User: The target is a cation transporter from Bacillota, possibly just one domain of it, and the binder is a nanobody.

Target sequence: MIKKFRLEGLDCANCASKIENAIRKVEIIDSVTVDFMAAKLVIEAEESEIEEAIEISKGIIKKLEPEIVVKKR

Starting nanobody: QVQLVESGGGSAQPGGSLRLSCAVSGSVDSLYYAGWFRQAPGKQRELVARIGSILGTTNYADSVKGRFTISRDNGWNTVYLQSNSLKPEDSAVYYCNVQVFDLGRGDPENYWGQGTQVTVSS

How does this design sit on the target?

Expert: All structures and outcomes here are computed predictions that no experiment has checked. Numbering runs sequentially along each chain, without an antibody scheme.

The binder's CDR2 wraps around the target's helical E52, hydrogen bonding to it through the backbone of residues 53 to 57, while binder R50 and N59 engage target E49. In CDR1, Y32 and Y33 cover a hydrophobic patch made of target I28, I56 and I60, and D29 and S30 reach target K63. In CDR3, Q99 bonds to the backbone of target K25 and E27, D107 pairs with K25, and F101 leans against K63.

User: Should Y32->K go into the affinity-maturation round?

Expert: No; it is predicted to undermine binding severely. The CDR1 tyrosine rests on target I56 and I60, and with lysine the model cannot place the binder reliably. Burying a charge against these nonpolar side chains is probably costly.

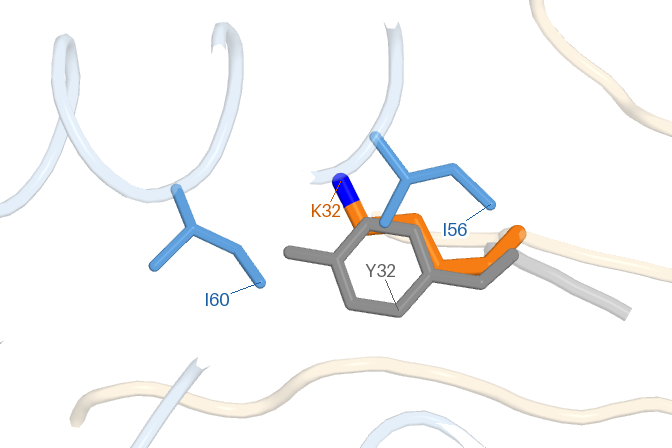
Y32->K near target I56 and I60, with the old side chain in gray, the new one in orange and target residues in blue. Here and below, any dashes link polar atoms that lie close in one sampled model; the discussion ignores those that don't recur across predictions.

User: Is G52->P harmful or helpful to the complex?

Expert: Very harmful, by prediction. The binder's G52 only grazes target E52, yet proline leaves no dependable pose. Its rigid ring may distort the adjoining CDR2 backbone that holds E52.

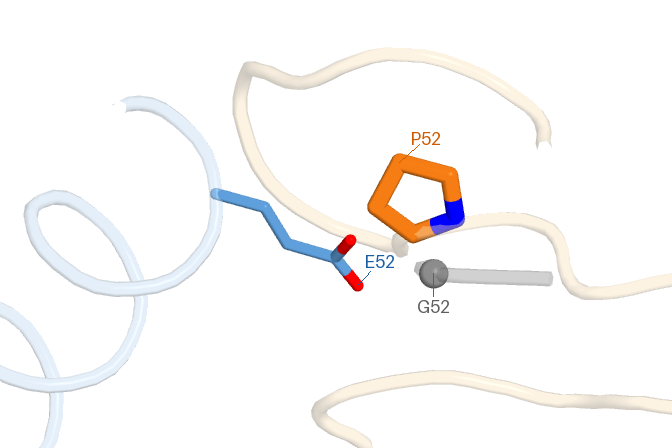
G52->P beside target E52.

User: Suppose I introduce L55->G. What happens to binding?

Expert: Predicted binding falls sharply. This CDR2 leucine lies against target E51, E52 and E55, and with glycine no convincing complex emerges. Even glutamates offer nonpolar stems to rest on, and glycine presumably gives up that contact while loosening the loop.

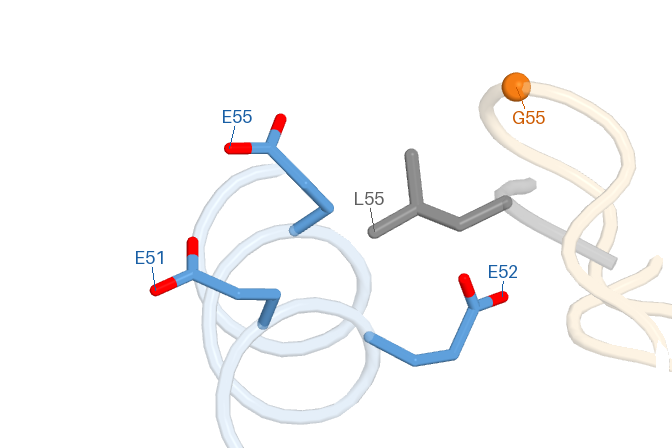
L55->G by target E51, E52 and E55.

User: Is T57->D a candidate for maturation?

Expert: No; it is expected to damage binding badly. In CDR2, T57 hydrogen bonds to target E52 through both backbone and side chain. Aspartate yields no trustworthy pose, plausibly because it brings negative charge to an acidic surface.

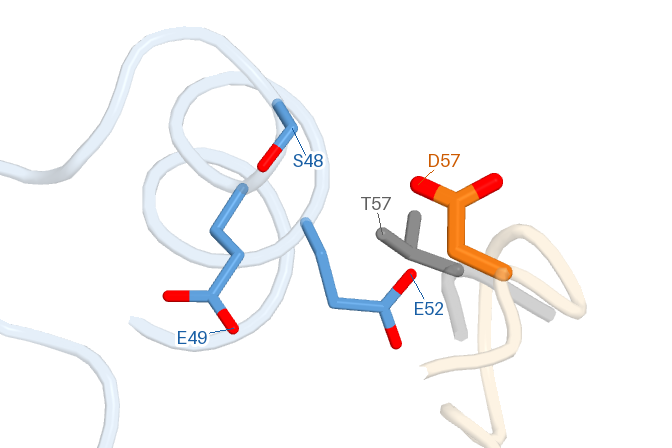
T57->D near target S48, E49 and E52.

User: Does D29->L help or harm?

Expert: It harms predicted binding. The CDR1 aspartate forms a salt bridge with target K63, whereas leucine finds no lasting partner. Binder F101 gains contact with target I60, but apparently too little to compensate.

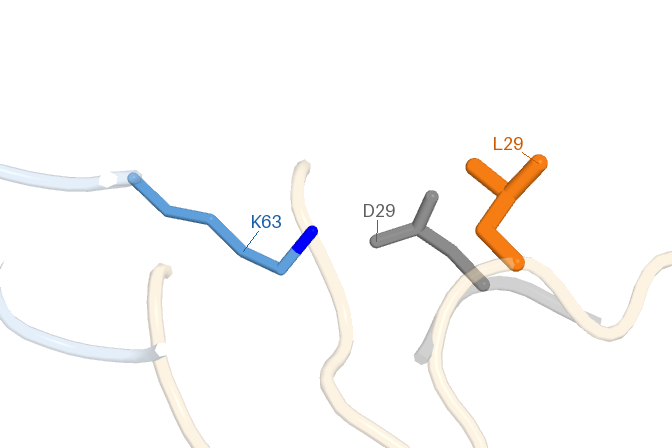
D29->L near target K63.

User: What happens if I introduce T57->N/F101->E?

Expert: Modelled binding decreases. N57 loses threonine's hydrogen bonds and only brushes target S48, E51 and E52. In CDR3, E101 adds a salt bridge to target K63, but binder D29 loses its own. The weaker hold on E52 is a plausible cause, though this step cannot separate the substitutions.

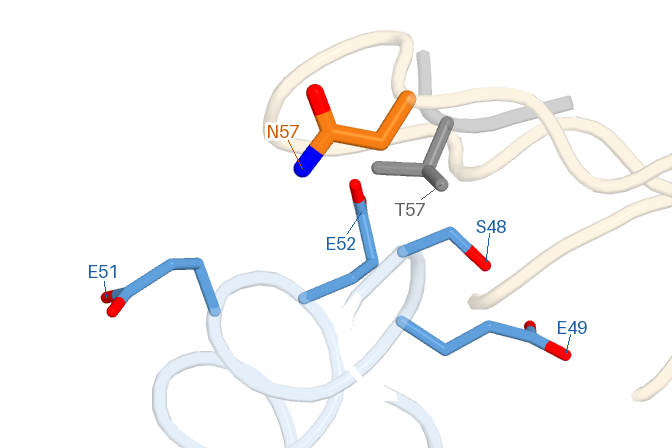
T57->N among target S48, E49, E51 and E52.

User: Should Y32->L go into the maturation round?

Expert: Yes; it seems to boost binding in the model, and it enters the parent sequence. Leucine keeps the contact with target I56 and gives up I60, which binder F101 picks up, while Q99 settles against target V26. A smaller hydrophobic residue may let CDR3 fit more closely. The gain comes even though D29 and S30 lose their bonds to K63, so those bonds are not indispensable.

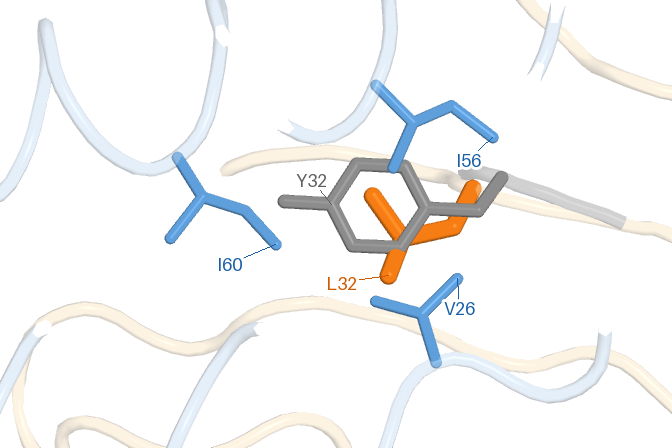
Y32->L by target V26, I56 and I60.

User: Is Q99->E/D107->E harmful or helpful?

Expert: Neither; the prediction is roughly neutral, so the parent sequence stands. In CDR3, E99 keeps the bond to the backbone of target E27, but loses the one to K25 and sits near E27's negative charge. E107 preserves the salt bridge to K25. The effects could be small or could cancel.

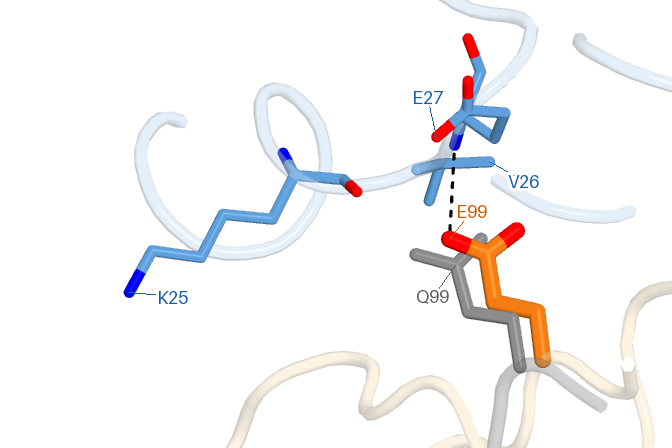
Q99->E beside target K25, V26 and E27.

User: Say I introduce L32->W/I54->K. How does binding respond?

Expert: It is predicted to decrease. Tryptophan extends beyond target I56 to K25, V26 and I60, while K54 in CDR2 keeps isoleucine's contacts with E52, E55 and I56. Binder Q99 loses its hold on K25 and V26, so the large ring may be crowding it, although neither substitution is tested alone here.

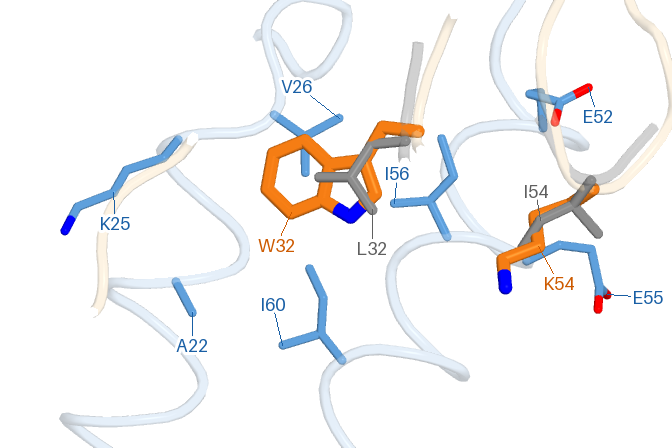
L32->W/I54->K with target K25, V26, E52, E55, I56 and I60.

User: Does I54->R belong in the maturation round?

Expert: It is optional; predicted binding seems unaffected, and the parent sequence keeps I54. Arginine retains the backbone bond to target E52 and lies against E55 and I56, probably using its nonpolar stem as isoleucine uses its branches. This tolerance of a positive charge points suspicion toward tryptophan in the previous step.

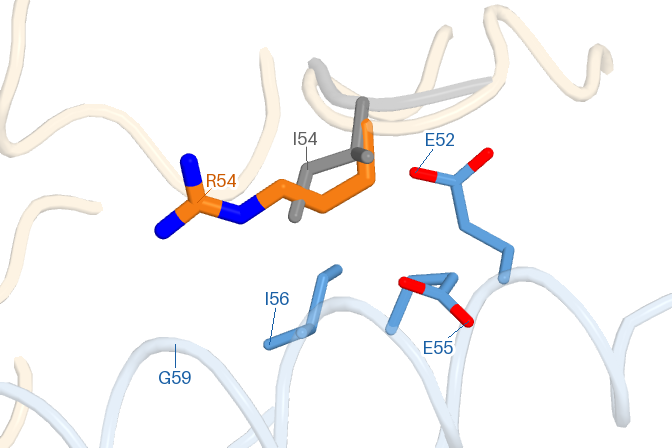
I54->R by target E52, E55 and I56.

User: Would G52->R/S53->R harm or help?

Expert: The model finds it very harmful. The binder's G52 skims target E52 and S53 bonds to it through the backbone, but with both arginines no reliable pose remains. Their charge suits an acidic surface, so bulk in this tight turn is the likelier problem, whether from one or both.

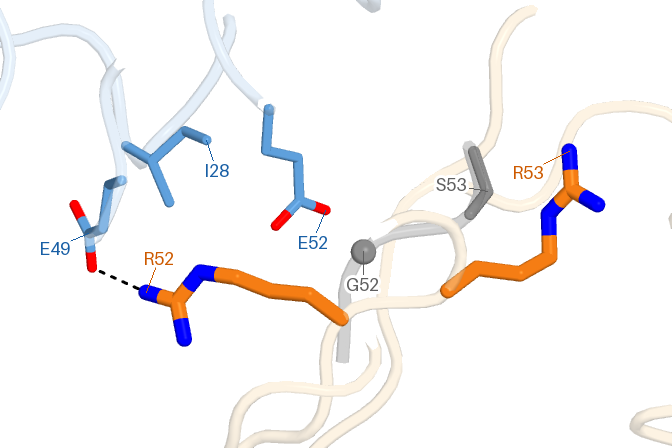
G52->R/S53->R near target I28, E49 and E52.

User: What does introducing Q99->F do to binding?

Expert: Predicted binding drops steeply. Phenylalanine touches target K25, V26 and I60, but cannot make glutamine's hydrogen bonds to the target backbone. The pose shifts, taking binder L32 off I56 and breaking the S53 bond to E52. A polar side chain here seems to keep the binder aligned.

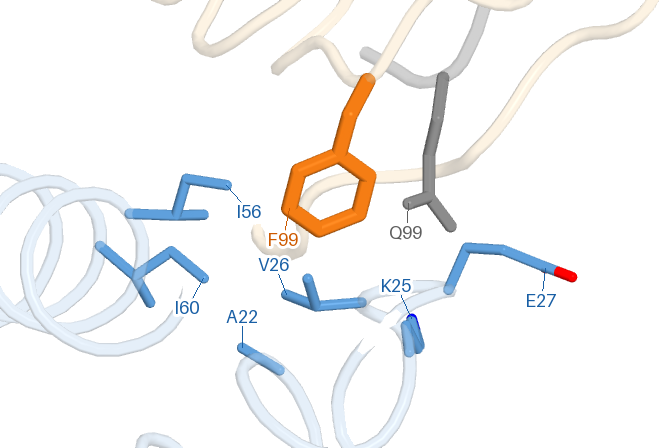
Q99->F among target K25, V26, E27 and I60.

User: Should S30->N/D107->E go forward?

Expert: Yes; predicted binding improves, and both join the parent sequence. In CDR1, N30 rests against target K63, which serine hardly reaches, and E107 maintains the salt bridge with K25. Binder Y33 meanwhile loses contact with I28 and I56. The closer fit to K63 may help, but neither substitution can take the credit alone.

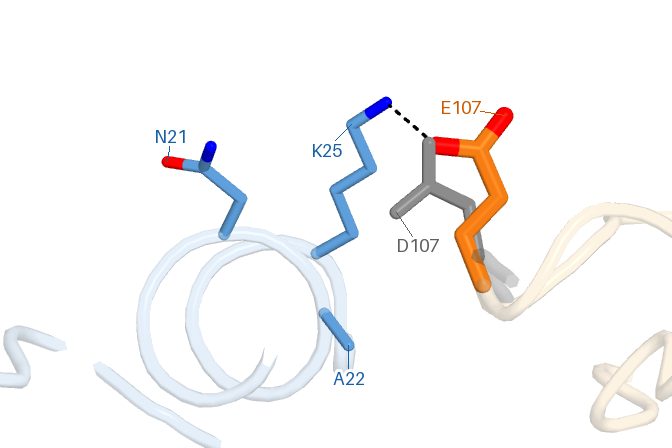
D107->E near target N21, A22 and K25.

User: Is S53->A harmful or helpful?

Expert: Neither, according to the model, so the parent sequence keeps serine. This CDR2 position bonds to target E52 through its backbone, which alanine does too. The hydroxyl appears dispensable.

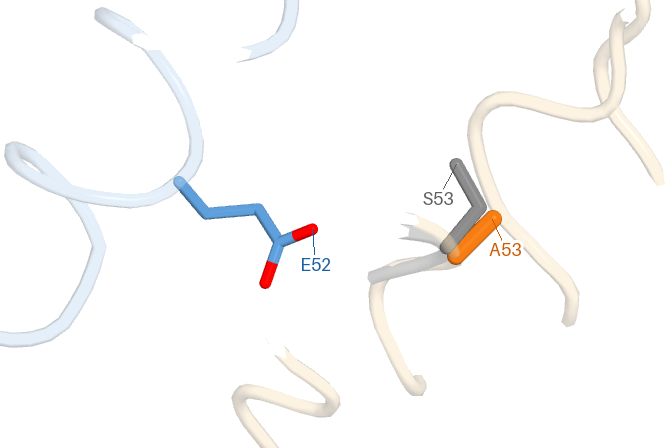
S53->A beside target E52.

User: Suppose I introduce L32->Y/R50->G. What happens?

Expert: Binding is expected to fall drastically. L32 contacts target I56, while R50 in CDR2 touches I28 and forms a salt bridge with E49. After the substitutions, the model finds no secure placement. The starting design docks with Y32, so losing arginine is the likelier cause, though it is not isolated.

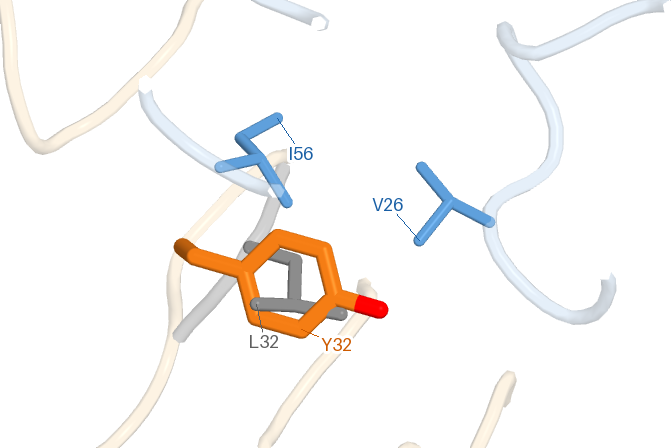
L32->Y near target V26 and I56.

User: Is L103->D worth including in maturation?

Expert: It is optional; modelled binding hardly moves, and the parent sequence is unchanged. This CDR3 position trades nonpolar contact with target K63 for a salt bridge, and binder N30 switches to hydrogen bonding with that lysine. The two arrangements appear comparable.

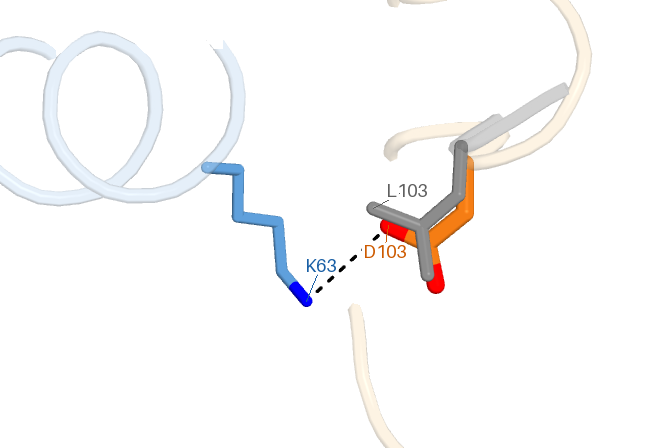
L103->D beside target K63.

User: Is Y33->H harmful or helpful?

Expert: Helpful, by prediction, and it enters the parent sequence. In the parent, this CDR1 tyrosine lies against target E27. Histidine does the same, and binder P108 gains contact with V26. The smaller polar ring may suit that loop, but the contacts alone do not explain the gain.

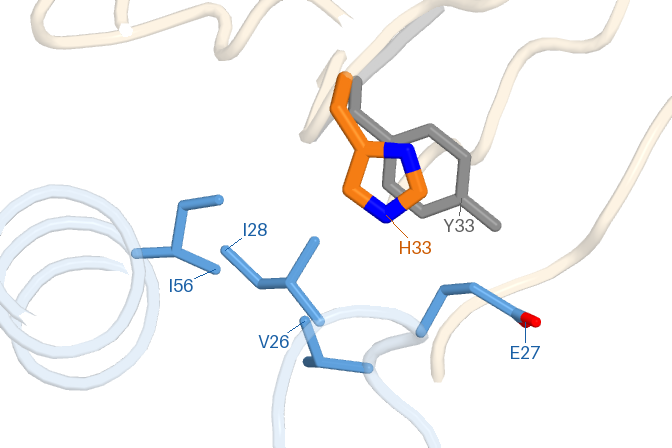
Y33->H by target V26, E27, I28 and I56.

User: With H33 in place, what happens if I introduce S53->A?

Expert: Predicted binding stays put, and serine stays. The backbone bond to target E52 survives again, though neighboring binder I54 loses contact with I56.

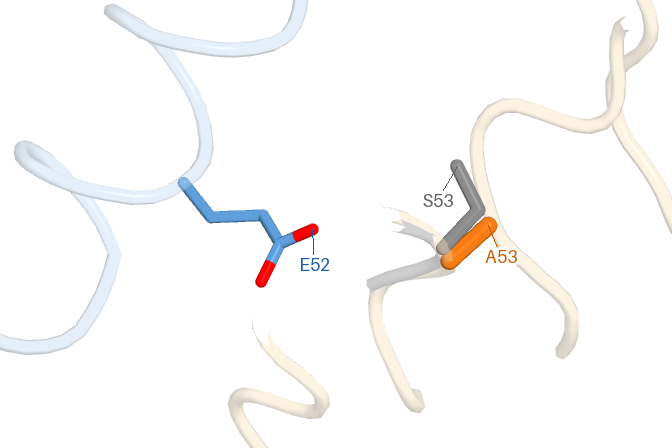
S53->A next to target E52.

User: Which design comes out best overall?

Expert: The one carrying S30->N/Y32->L/Y33->H/D107->E. It is predicted to bind far better than the starting design, with a confidently modelled interface.

Final sequence: QVQLVESGGGSAQPGGSLRLSCAVSGSVDNLLHAGWFRQAPGKQRELVARIGSILGTTNYADSVKGRFTISRDNGWNTVYLQSNSLKPEDSAVYYCNVQVFDLGRGEPENYWGQGTQVTVSS

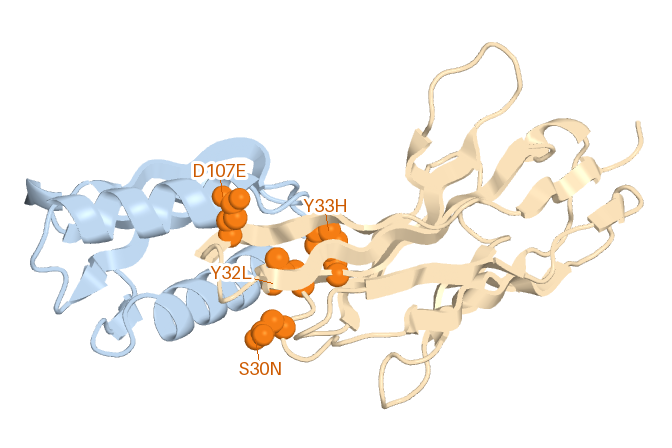
The final complex, with the target in pale blue, the binder in pale orange and side chains that differ from the start as orange spheres.

User: What does this target want from a binder?

Expert: The predictions favor an intact CDR2 cradle around target E52, with glycine at binder position 52, a small residue at 53, leucine at 55 and threonine at 57. R50 and N59 hold the nearby target E49, and position 54 accepts isoleucine or arginine.

Elsewhere, they favor a medium-sized hydrophobic residue at binder 32 against target I56, histidine at 33 against E27, and glutamine at 99 to bond with the target backbone. F101 covers target I60, K63 and L64, and an acidic residue at 107 pairs with K25. Target K63 accepts varied partners, including N30 and either leucine or aspartate at 103, while D29 fares better than leucine in the starting design.

The predictions argue against lysine at binder 32, proline at 52, glycine at 55, aspartate at 57 and phenylalanine at 99. Tryptophan at 32, arginines at 52 and 53, asparagine at 57 and removal of R50 also look risky, though that evidence comes only from paired substitutions.